# Fitting a minibinder to an Emiliania huxleyi N-acetyltransferase domain protein

This site asks a binder to cover exposed leucines, valines and alanines while accommodating the arginines and glutamates beside them. Shielding nonpolar surface from water is favorable, but burying a charge without a partner is costly.

The target was an N-acetyltransferase domain-containing protein from Emiliania huxleyi: MSPLGTALVLLHWPLAAAALWDLRALAVRPAAPSEAPVLLSRLVRERMNPLSVDPERFLVAWDEPNGIAAFGQIRPLGSDASELASLVVEPRYRGLGVGTMLAAKLLARHRSGADSSKPLYLVTLQRTQPFYERLGFAPVSSPPTEMRLEVAAGSVVARLAAGQNLVCMSSCQHDRKSDT

The starting binder had 68 residues: MKINLSEEEMERLEEMFEELEEKFLELAEKGGELKDYIDAFDDLAEKYGFDKEEAKAFLYFYWIFRRS

A model of the two together, with the target as the first chain:
């Protein structure tokens, strides 16, 4: 293990060096309408779908000197469900817990909002499954009806990408219920 | 939309998405707005003979798998 940032945190660390830094310095807020073009640009550069961007659905993690550190959204999935989607952490902020923090904020936003009774789903690569499991998501064996076209399309595309598997996950499955 | 595409349909879809990627990257470079991306997608879906709503289902996963 190479602790590139081990001694740096205490000695005027250059902002661009991004070794170890304080998550508390990040402000998490909804995206501004004026940020739509930069969200679109970043989604495209991350090879993600830009066609359903609505800034109101996004949270951004903002680093005042450098701008957007991460973003992600909760979007409608048909009339009866929601989807956690478009979670992106900028390269210089990866490996620092920003993705976990933002995903947790998105989950909290869903659970405290008007759609809190709706199940929350996501689709991700199988190798990313452990990340979401630590946030309380679990794989589902039968994707919701609203996602079946996406899962079928994803299966077709997976043949093109070779060796990659999708998993659909839900925040409501496998919740431990000690009270019944 | 069919959940099983023919080999010809798969080839057309790949060609469409390659051209779309080029267009989307151009828009990203110049700060395009949502409408610009939608128009580019709609134009290419028509050009390659795909229904727009059905083709959108493939777009999400085509790009995500090409990331890694």
């Amino acid at each position: 293990m190479s602790p590139l940032g081990t001694a740096l945190v205490l000695l005027h660390w250059p902002l661009a060096a991004a070794a170890l830094w304080d998550l508390r310095a990040l402000a998490v807020r909804p995206a501004a309408p004026s940020e739509a073009p930069v969200l679109l640009s970043r989604l495209v550069r991350e090879r993600m779908n830009p066609l359903s961007v609505d800034p109101e659905r996004f949270l951004v993690a903002w680093d005042e000197p450098n701008g957007i550190a991460a973003f992600g959204q909760i979007r409608p999935l048909g009339s009866d469900a929601s989807e956690l989607a478009s979670l992106v952490v900028e390269p210089r902020y990866r490996g620092l817990g920003v993705g976990t923090m933002l995903a947790a904020k998105l989950l909290a936003r869903h659970r405290s909002g008007a759609d809190s009774s709706k199940p929350l789903y996501l689709v991700t690569l199988q190798r990313t499954q452990p990340f979401y499991e630590r946030l309380g998501f679990a794989p589902v064996s039968s994707p919701p009806t609203e996602m079946r076209l996406e899962v079928a399309a994803g299966s077709v595309v997976a043949r093109l990408a070779a060796g990659q598997n999708l998993v659909c996950m839900s925040s409501c499955q496998h919740d431990r219920k000690s009270d019944t | 939309m069919k959940i099983n595409l023919s080999e010809e349909e798969m080839e057309r879809l790949e060609e469409m998405f390659e051209e779309l990627e080029e267009k989307f990257l151009e828009l990203a470079e110049k700060g395009g707005e949502l409408k610009d991306y939608i128009d580019a997608f709609d134009d290419l879906a028509e050009k390659y003979g795909f229904d727009k709503e059905e083709a959108k289902a493939f777009l999400y996963f085509y790009w995500i798998f090409r990331r890694s």

All structures and binding effects described here were computed, not measured.

Initially, binder helices 1 and 2 covered the target patch around L40, V44, P50 and L51, while helix 3 also reached a second patch spanning target L149 to L166. Each candidate was made from, and compared with, the best design so far, called the parent.

## 1. F24Y/I38A

Predicted binding was reduced by F24Y/I38A. In helix 1, tyrosine met target V44 and P50 as phenylalanine had, while position 38 only grazed target L51 before and after. A hydroxyl may have been unwelcome on this nonpolar patch, or alanine may have supported the binder's fold less well.

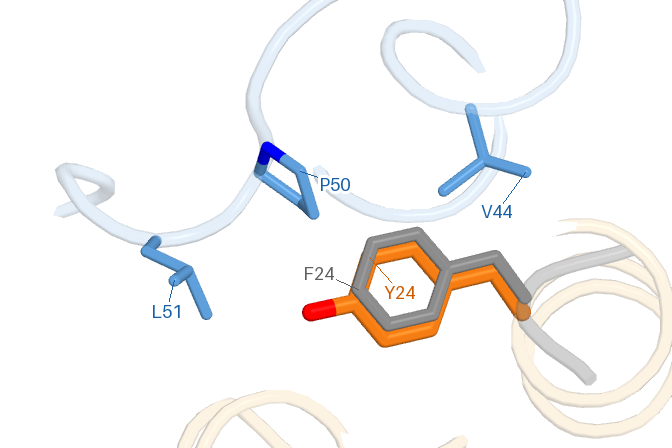
F24Y, with the old side chain gray, the new one orange and target V44, P50 and L51 blue. Each close-up shows one of several predicted models, with close polar atoms joined by dashes; the text counts only contacts that most of the models share.

## 2. W63M/S68N

W63M/S68N was predicted to be neutral, so the parent stayed. Methionine in helix 3 kept tryptophan's contact with target R47 but not V44, and the binder's last residue stopped brushing target R127 and Q164. The large indole ring appeared dispensable.

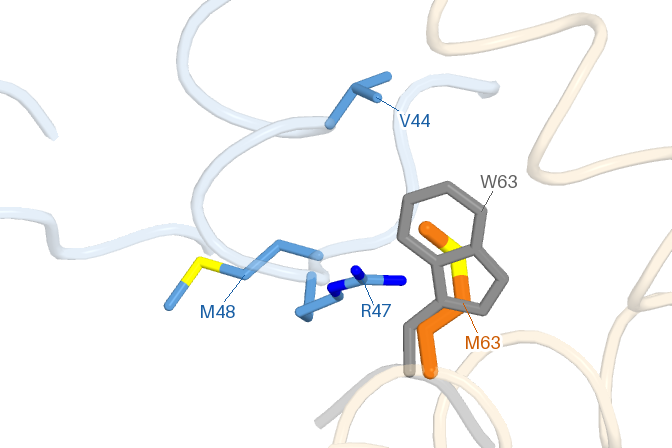
W63M beside target V44, R47 and M48.

## 3. E21F/G32P

With E21F/G32P, predicted binding fell sharply. Binder E21 in helix 1 had formed a salt bridge with target R47, whereas phenylalanine merely lay against it. Contacts with target V156, V44 and N49 were lost elsewhere. The missing charge pair is a plausible cause, although proline could also have strained the binder loop near target P37 and L40.

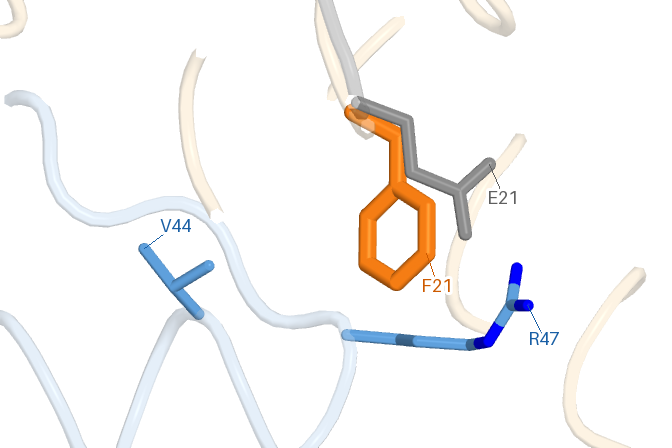
E21F with target V44 and R47.

## 4. K56R/I64M

K56R/I64M left predicted binding essentially unchanged and was not kept. Arginine rested on target L51 as lysine had. Farther along helix 3, methionine reached target L125, where isoleucine had only skimmed target R47. Lost contacts with target V156 and N49 may have offset any gain.

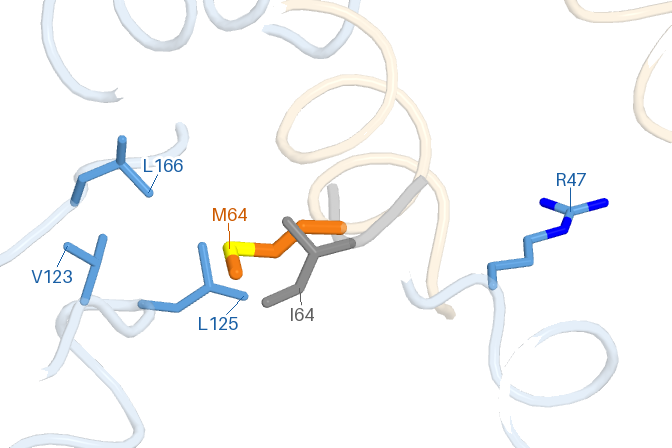
I64M among target R47, V123, L125 and L166.

## 5. F24L/K56Y

F24L/K56Y was predicted to be strongly deleterious. Leucine retained target V44 but no longer covered P50. Binder Y56 kept target L51 and added a hydrogen bond to N49. Uncovering the proline may have been costly, since aromatic rings stack well on it, but neither change was tested alone.

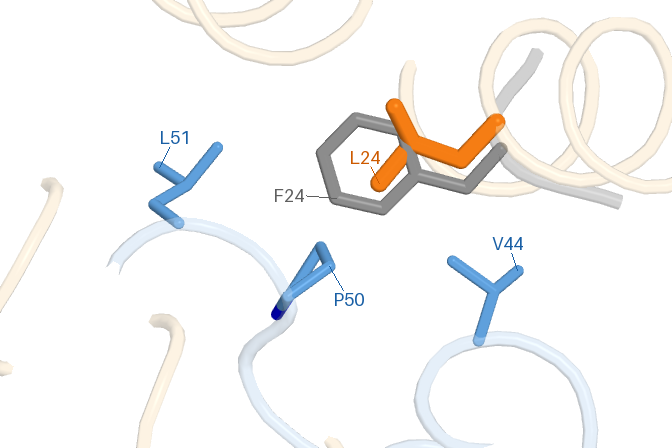
F24L facing target V44, P50 and L51.

## 6. F61A/I64M

F61A/I64M improved predicted binding and became the parent. Binder F61 had touched target V123, E150, A153, G154, V157 and L166, while alanine touched only V157. However, binder M64 now lay against target T124, L125 and L166, and its helix 3 neighbors A57, F58 and Y60 gained target E150, V157 and V123, respectively.

Removing the ring may have let the helix settle differently. I64M had brought no net gain alongside K56R, which suggests a role for F61A or for the combination.

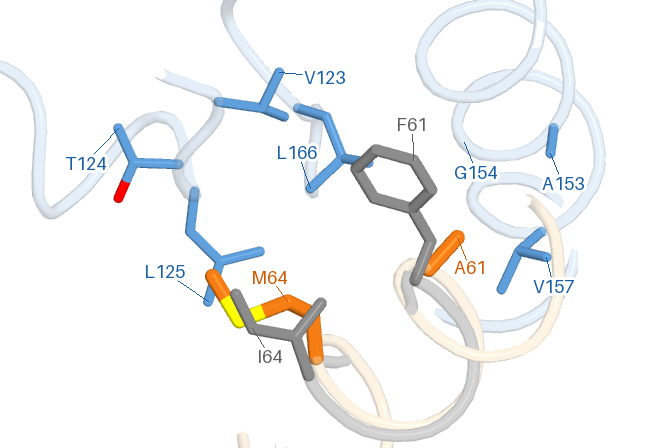
F61A/I64M with target V123, T124, L125, V157 and L166.

## 7. I3M

Predicted binding held steady with I3M, which was not carried forward. Both side chains in this N-terminal loop covered target L149, A152 and A153, so either nonpolar shape seemed adequate.

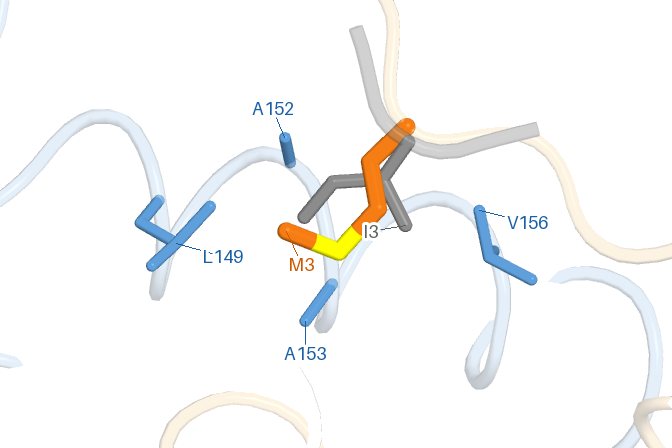
I3M near target L149, A152, A153 and V156.

## 8. E14A/E21D

The helix 1 changes E14A/E21D were predicted to be deleterious. Alanine gave up a marginal contact with target L160, and aspartate preserved the salt bridge to target R47. Elsewhere, the backbone of binder A28 gained a hydrogen bond to target S41, while binder F58 lost target V157. The shorter acid may have shifted the binder, though E14A could also have contributed.

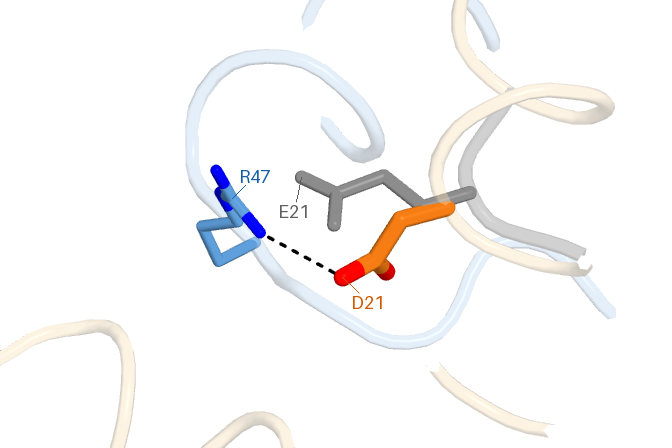
E21D opposite target R47.

## 9. S68W

S68W made no appreciable difference to predicted binding, and serine stayed. The terminal residue traded a hydrogen bond to target Q164 for packing against L125, R127, A161 and Q164. Extra contact at a potentially mobile chain end may only have repaid what was lost.

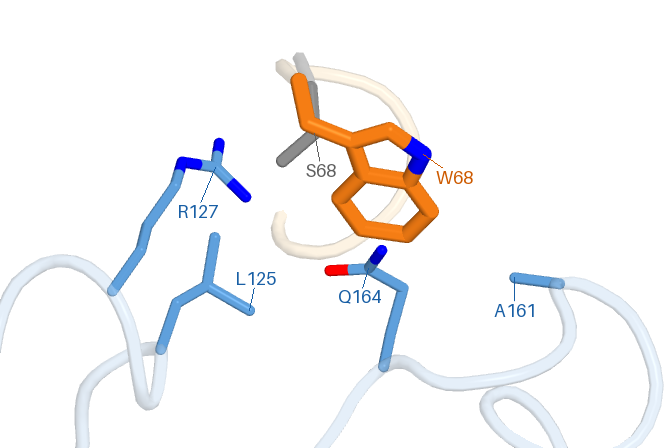
S68W alongside target L125, R127, A161 and Q164.

## 10. M64S

M64S was predicted to be neutral, leaving the parent in place. Serine kept target L125 but lost T124 and L166. This tolerance suggests that methionine's packing was not the main source of the gain in candidate 6.

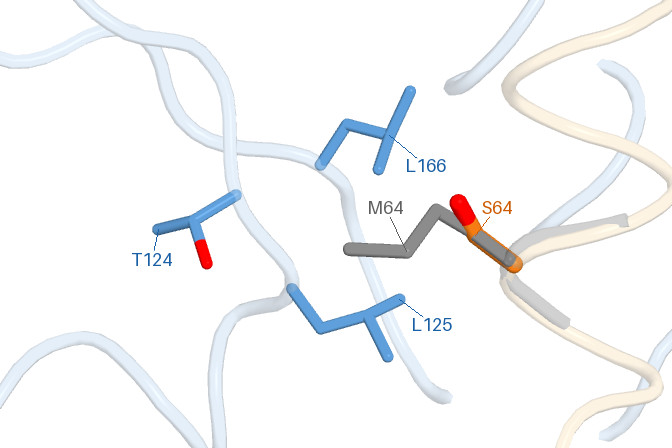
M64S with target T124, L125 and L166.

## 11. M1Y/Y37F

M1Y/Y37F reduced predicted binding. The N-terminal tyrosine kept target L149 and added R148, while phenylalanine in helix 2 preserved contacts with target L40, V44 and P50. These contacts do not explain the decline.

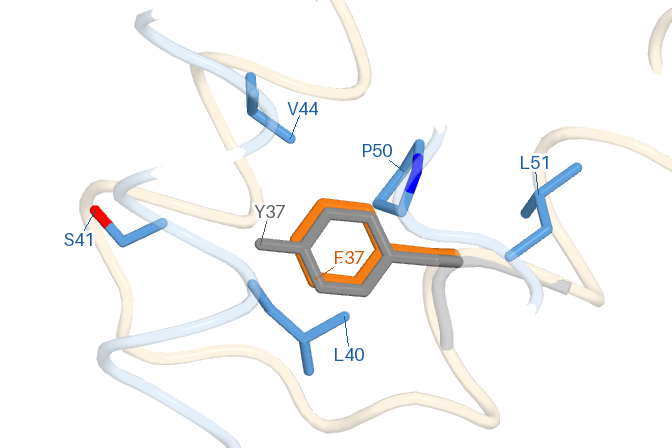
Y37F beside target L40, V44 and P50.

## 12. Y60K

Y60K was predicted to be beneficial and was adopted. In helix 3, tyrosine had touched target V123 and L166 and hydrogen-bonded to the V123 backbone. Lysine instead formed salt bridges with target E83 and E150, despite approaching the positive R75. Binder R67 also exchanged packing against target R47 for a hydrogen bond to its backbone. Pairing with the acids plausibly outweighed both the repulsion and the lost ring.

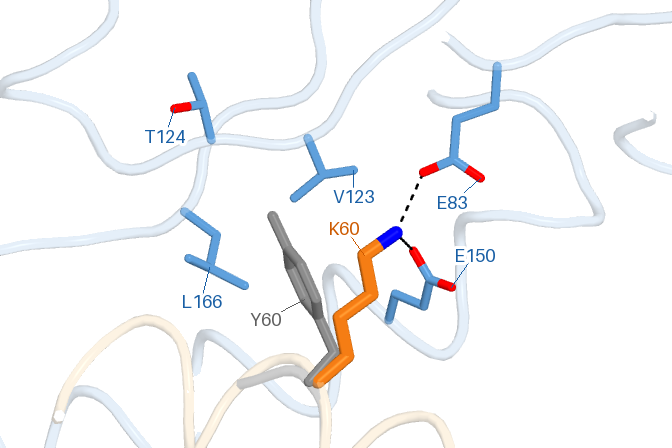
Y60K among target E83, V123, E150 and L166.

## 13. F58Y/M64H

Predicted binding was greatly reduced by F58Y/M64H. Tyrosine kept target A153, V156 and V157, bringing a hydroxyl to a nonpolar surface. Histidine hydrogen-bonded to target E150 and retained L166, but left T124 and L125. Because serine had been tolerated at binder position 64, lost methionine packing seems insufficient as an explanation. Poor accommodation of either polar ring is more plausible.

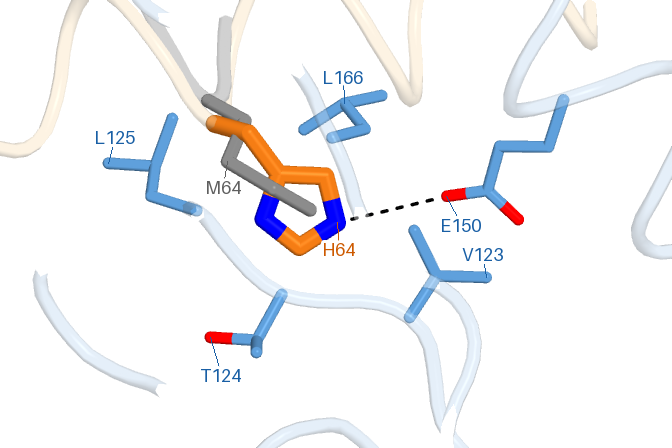
M64H near target T124, L125, E150 and L166.

## 14. L34V/S68N

L34V/S68N gave improved predicted binding and replaced the parent. Valine in helix 2 kept target L40 and relinquished L51, which binder I38 picked up. Binder K60 gained target N49 but lost its bridge to E83. Position 68 had no lasting target contact on either side of this comparison. Repacking around target L51 is a reasonable guess, but the two changes were not separated.

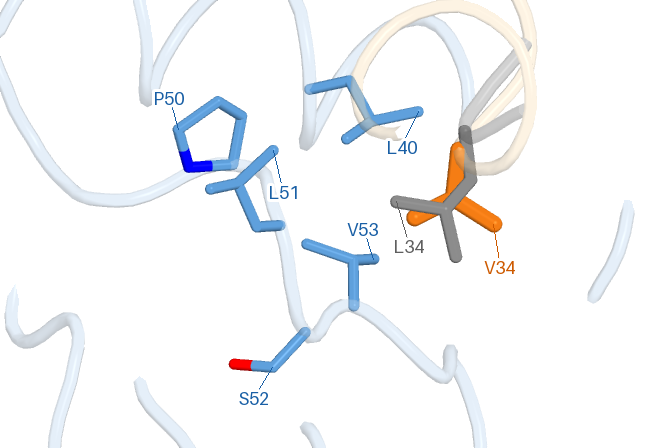
L34V facing target L40, P50 and L51.

## 15. L25F/L59V

For L25F/L59V, the predicted effect was deleterious. Phenylalanine in helix 1 kept target V44 and added R47, and valine in helix 3 gained target L51. Meanwhile, binder I38 and K56 both lost that leucine, so the new contacts may have displaced better ones.

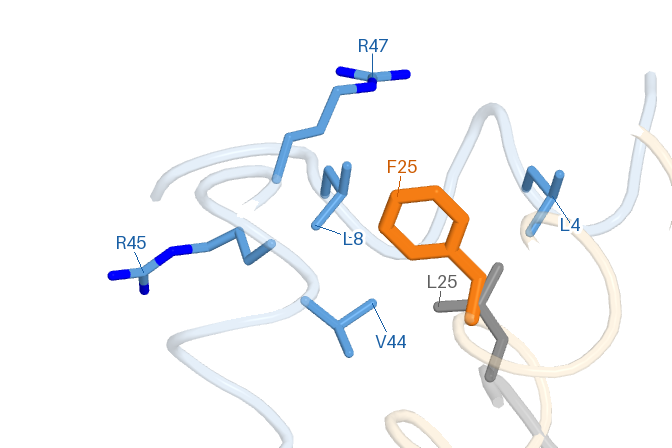
L25F with target V44, R45 and R47.

## 16. V34F/F65R

V34F/F65R lowered predicted binding. Binder F34 extended from target L40 to L51, S52 and V53. Arginine in helix 3 hydrogen-bonded to the target backbone at A161, G163 and Q164, but lost the ring's contacts with L125, G154, N165 and L166. The new bonds may not have repaid the lost nonpolar cover.

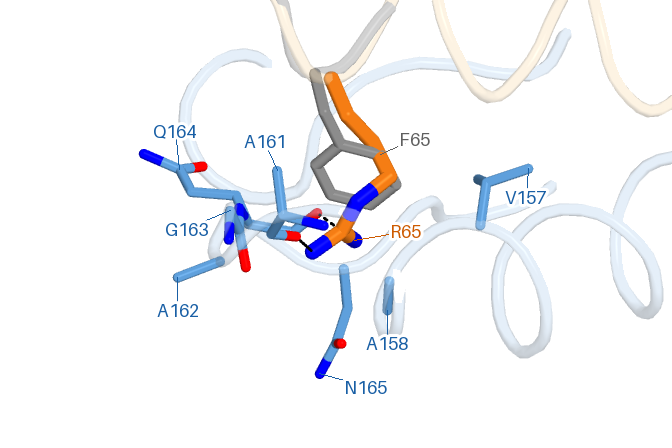
F65R beside target V157, A158, A161, G163 and Q164.

## 17. F65R

On its own, F65R also reduced predicted binding. Arginine touched only target V157 and A161, abandoning most of the surface that phenylalanine had covered. This isolated change supports the inference that a flexible, charged side chain poorly replaces a ring between target L125, V157 and L166.

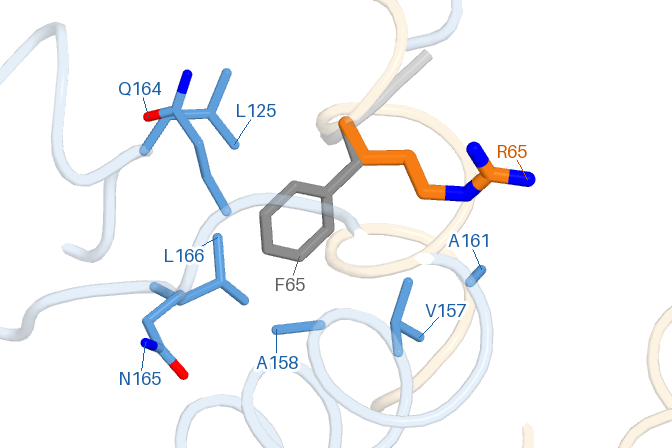
F65R among target L125, V157, A161 and L166.

## 18. E29D/K56R

E29D/K56R was predicted to be neutral and was not retained. Aspartate in helix 1 formed a salt bridge with target R45, which glutamate had scarcely contacted, and arginine kept lysine's contact with target L51. Competition from water may have left the new bridge worth little.

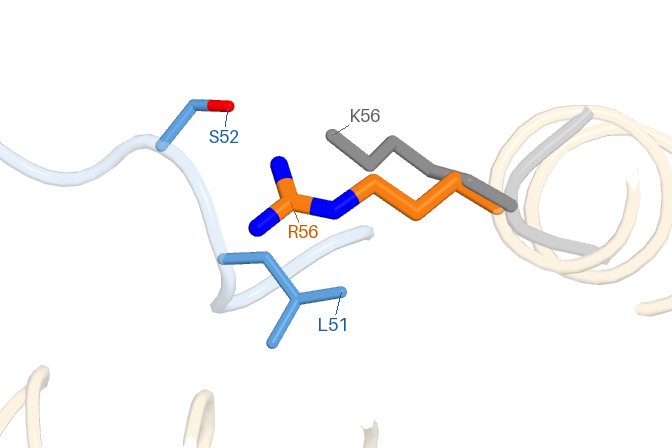
K56R next to target L51 and S52.

## What this target wants from a binder

Candidate 14 was the best design. It carried L34V/Y60K/F61A/I64M/S68N, had a confidently modelled interface, and showed greatly improved predicted binding over the start.

Its sequence was: MKINLSEEEMERLEEMFEELEEKFLELAEKGGEVKDYIDAFDDLAEKYGFDKEEAKAFLKAYWMFRRN

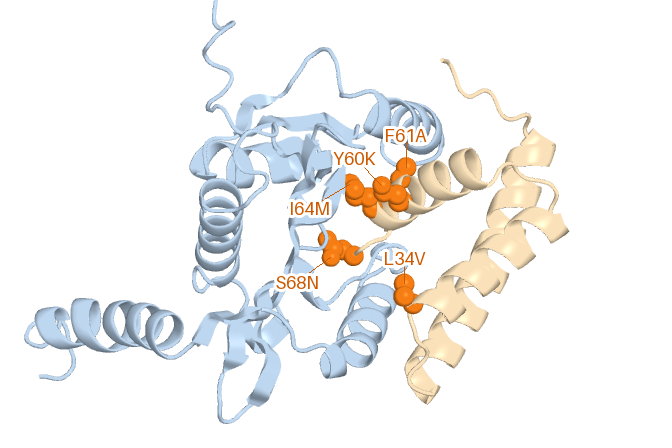
The final complex, with the target pale blue, the binder pale orange and side chains that differ from the start as orange spheres.

The predictions favor nonpolar cover on both patches. On the first, binder F24 and Y37 covered target V44 and P50, binder V34 met target L40, and binder I38 and F41 met target L51. On the second, binder F58 lay on target A153, V156 and V157, and binder F65 spanned target L125, V157 and L166. Among these rings, only F65 was tested alone. A small residue at binder position 61 was favored in combination with M64, although serine also served at 64.

For charge, the predictions favor lysine at binder position 60 near target E150 and, less certainly, glutamate at 21 opposite target R47. They argue against arginine at binder position 65. Paired changes also counsel caution about replacing F24 or E21, or introducing polar rings at 58 and 64. Extra contact alone was a poor guide: a terminal tryptophan and a new bridge to target R45 both came without a predicted gain.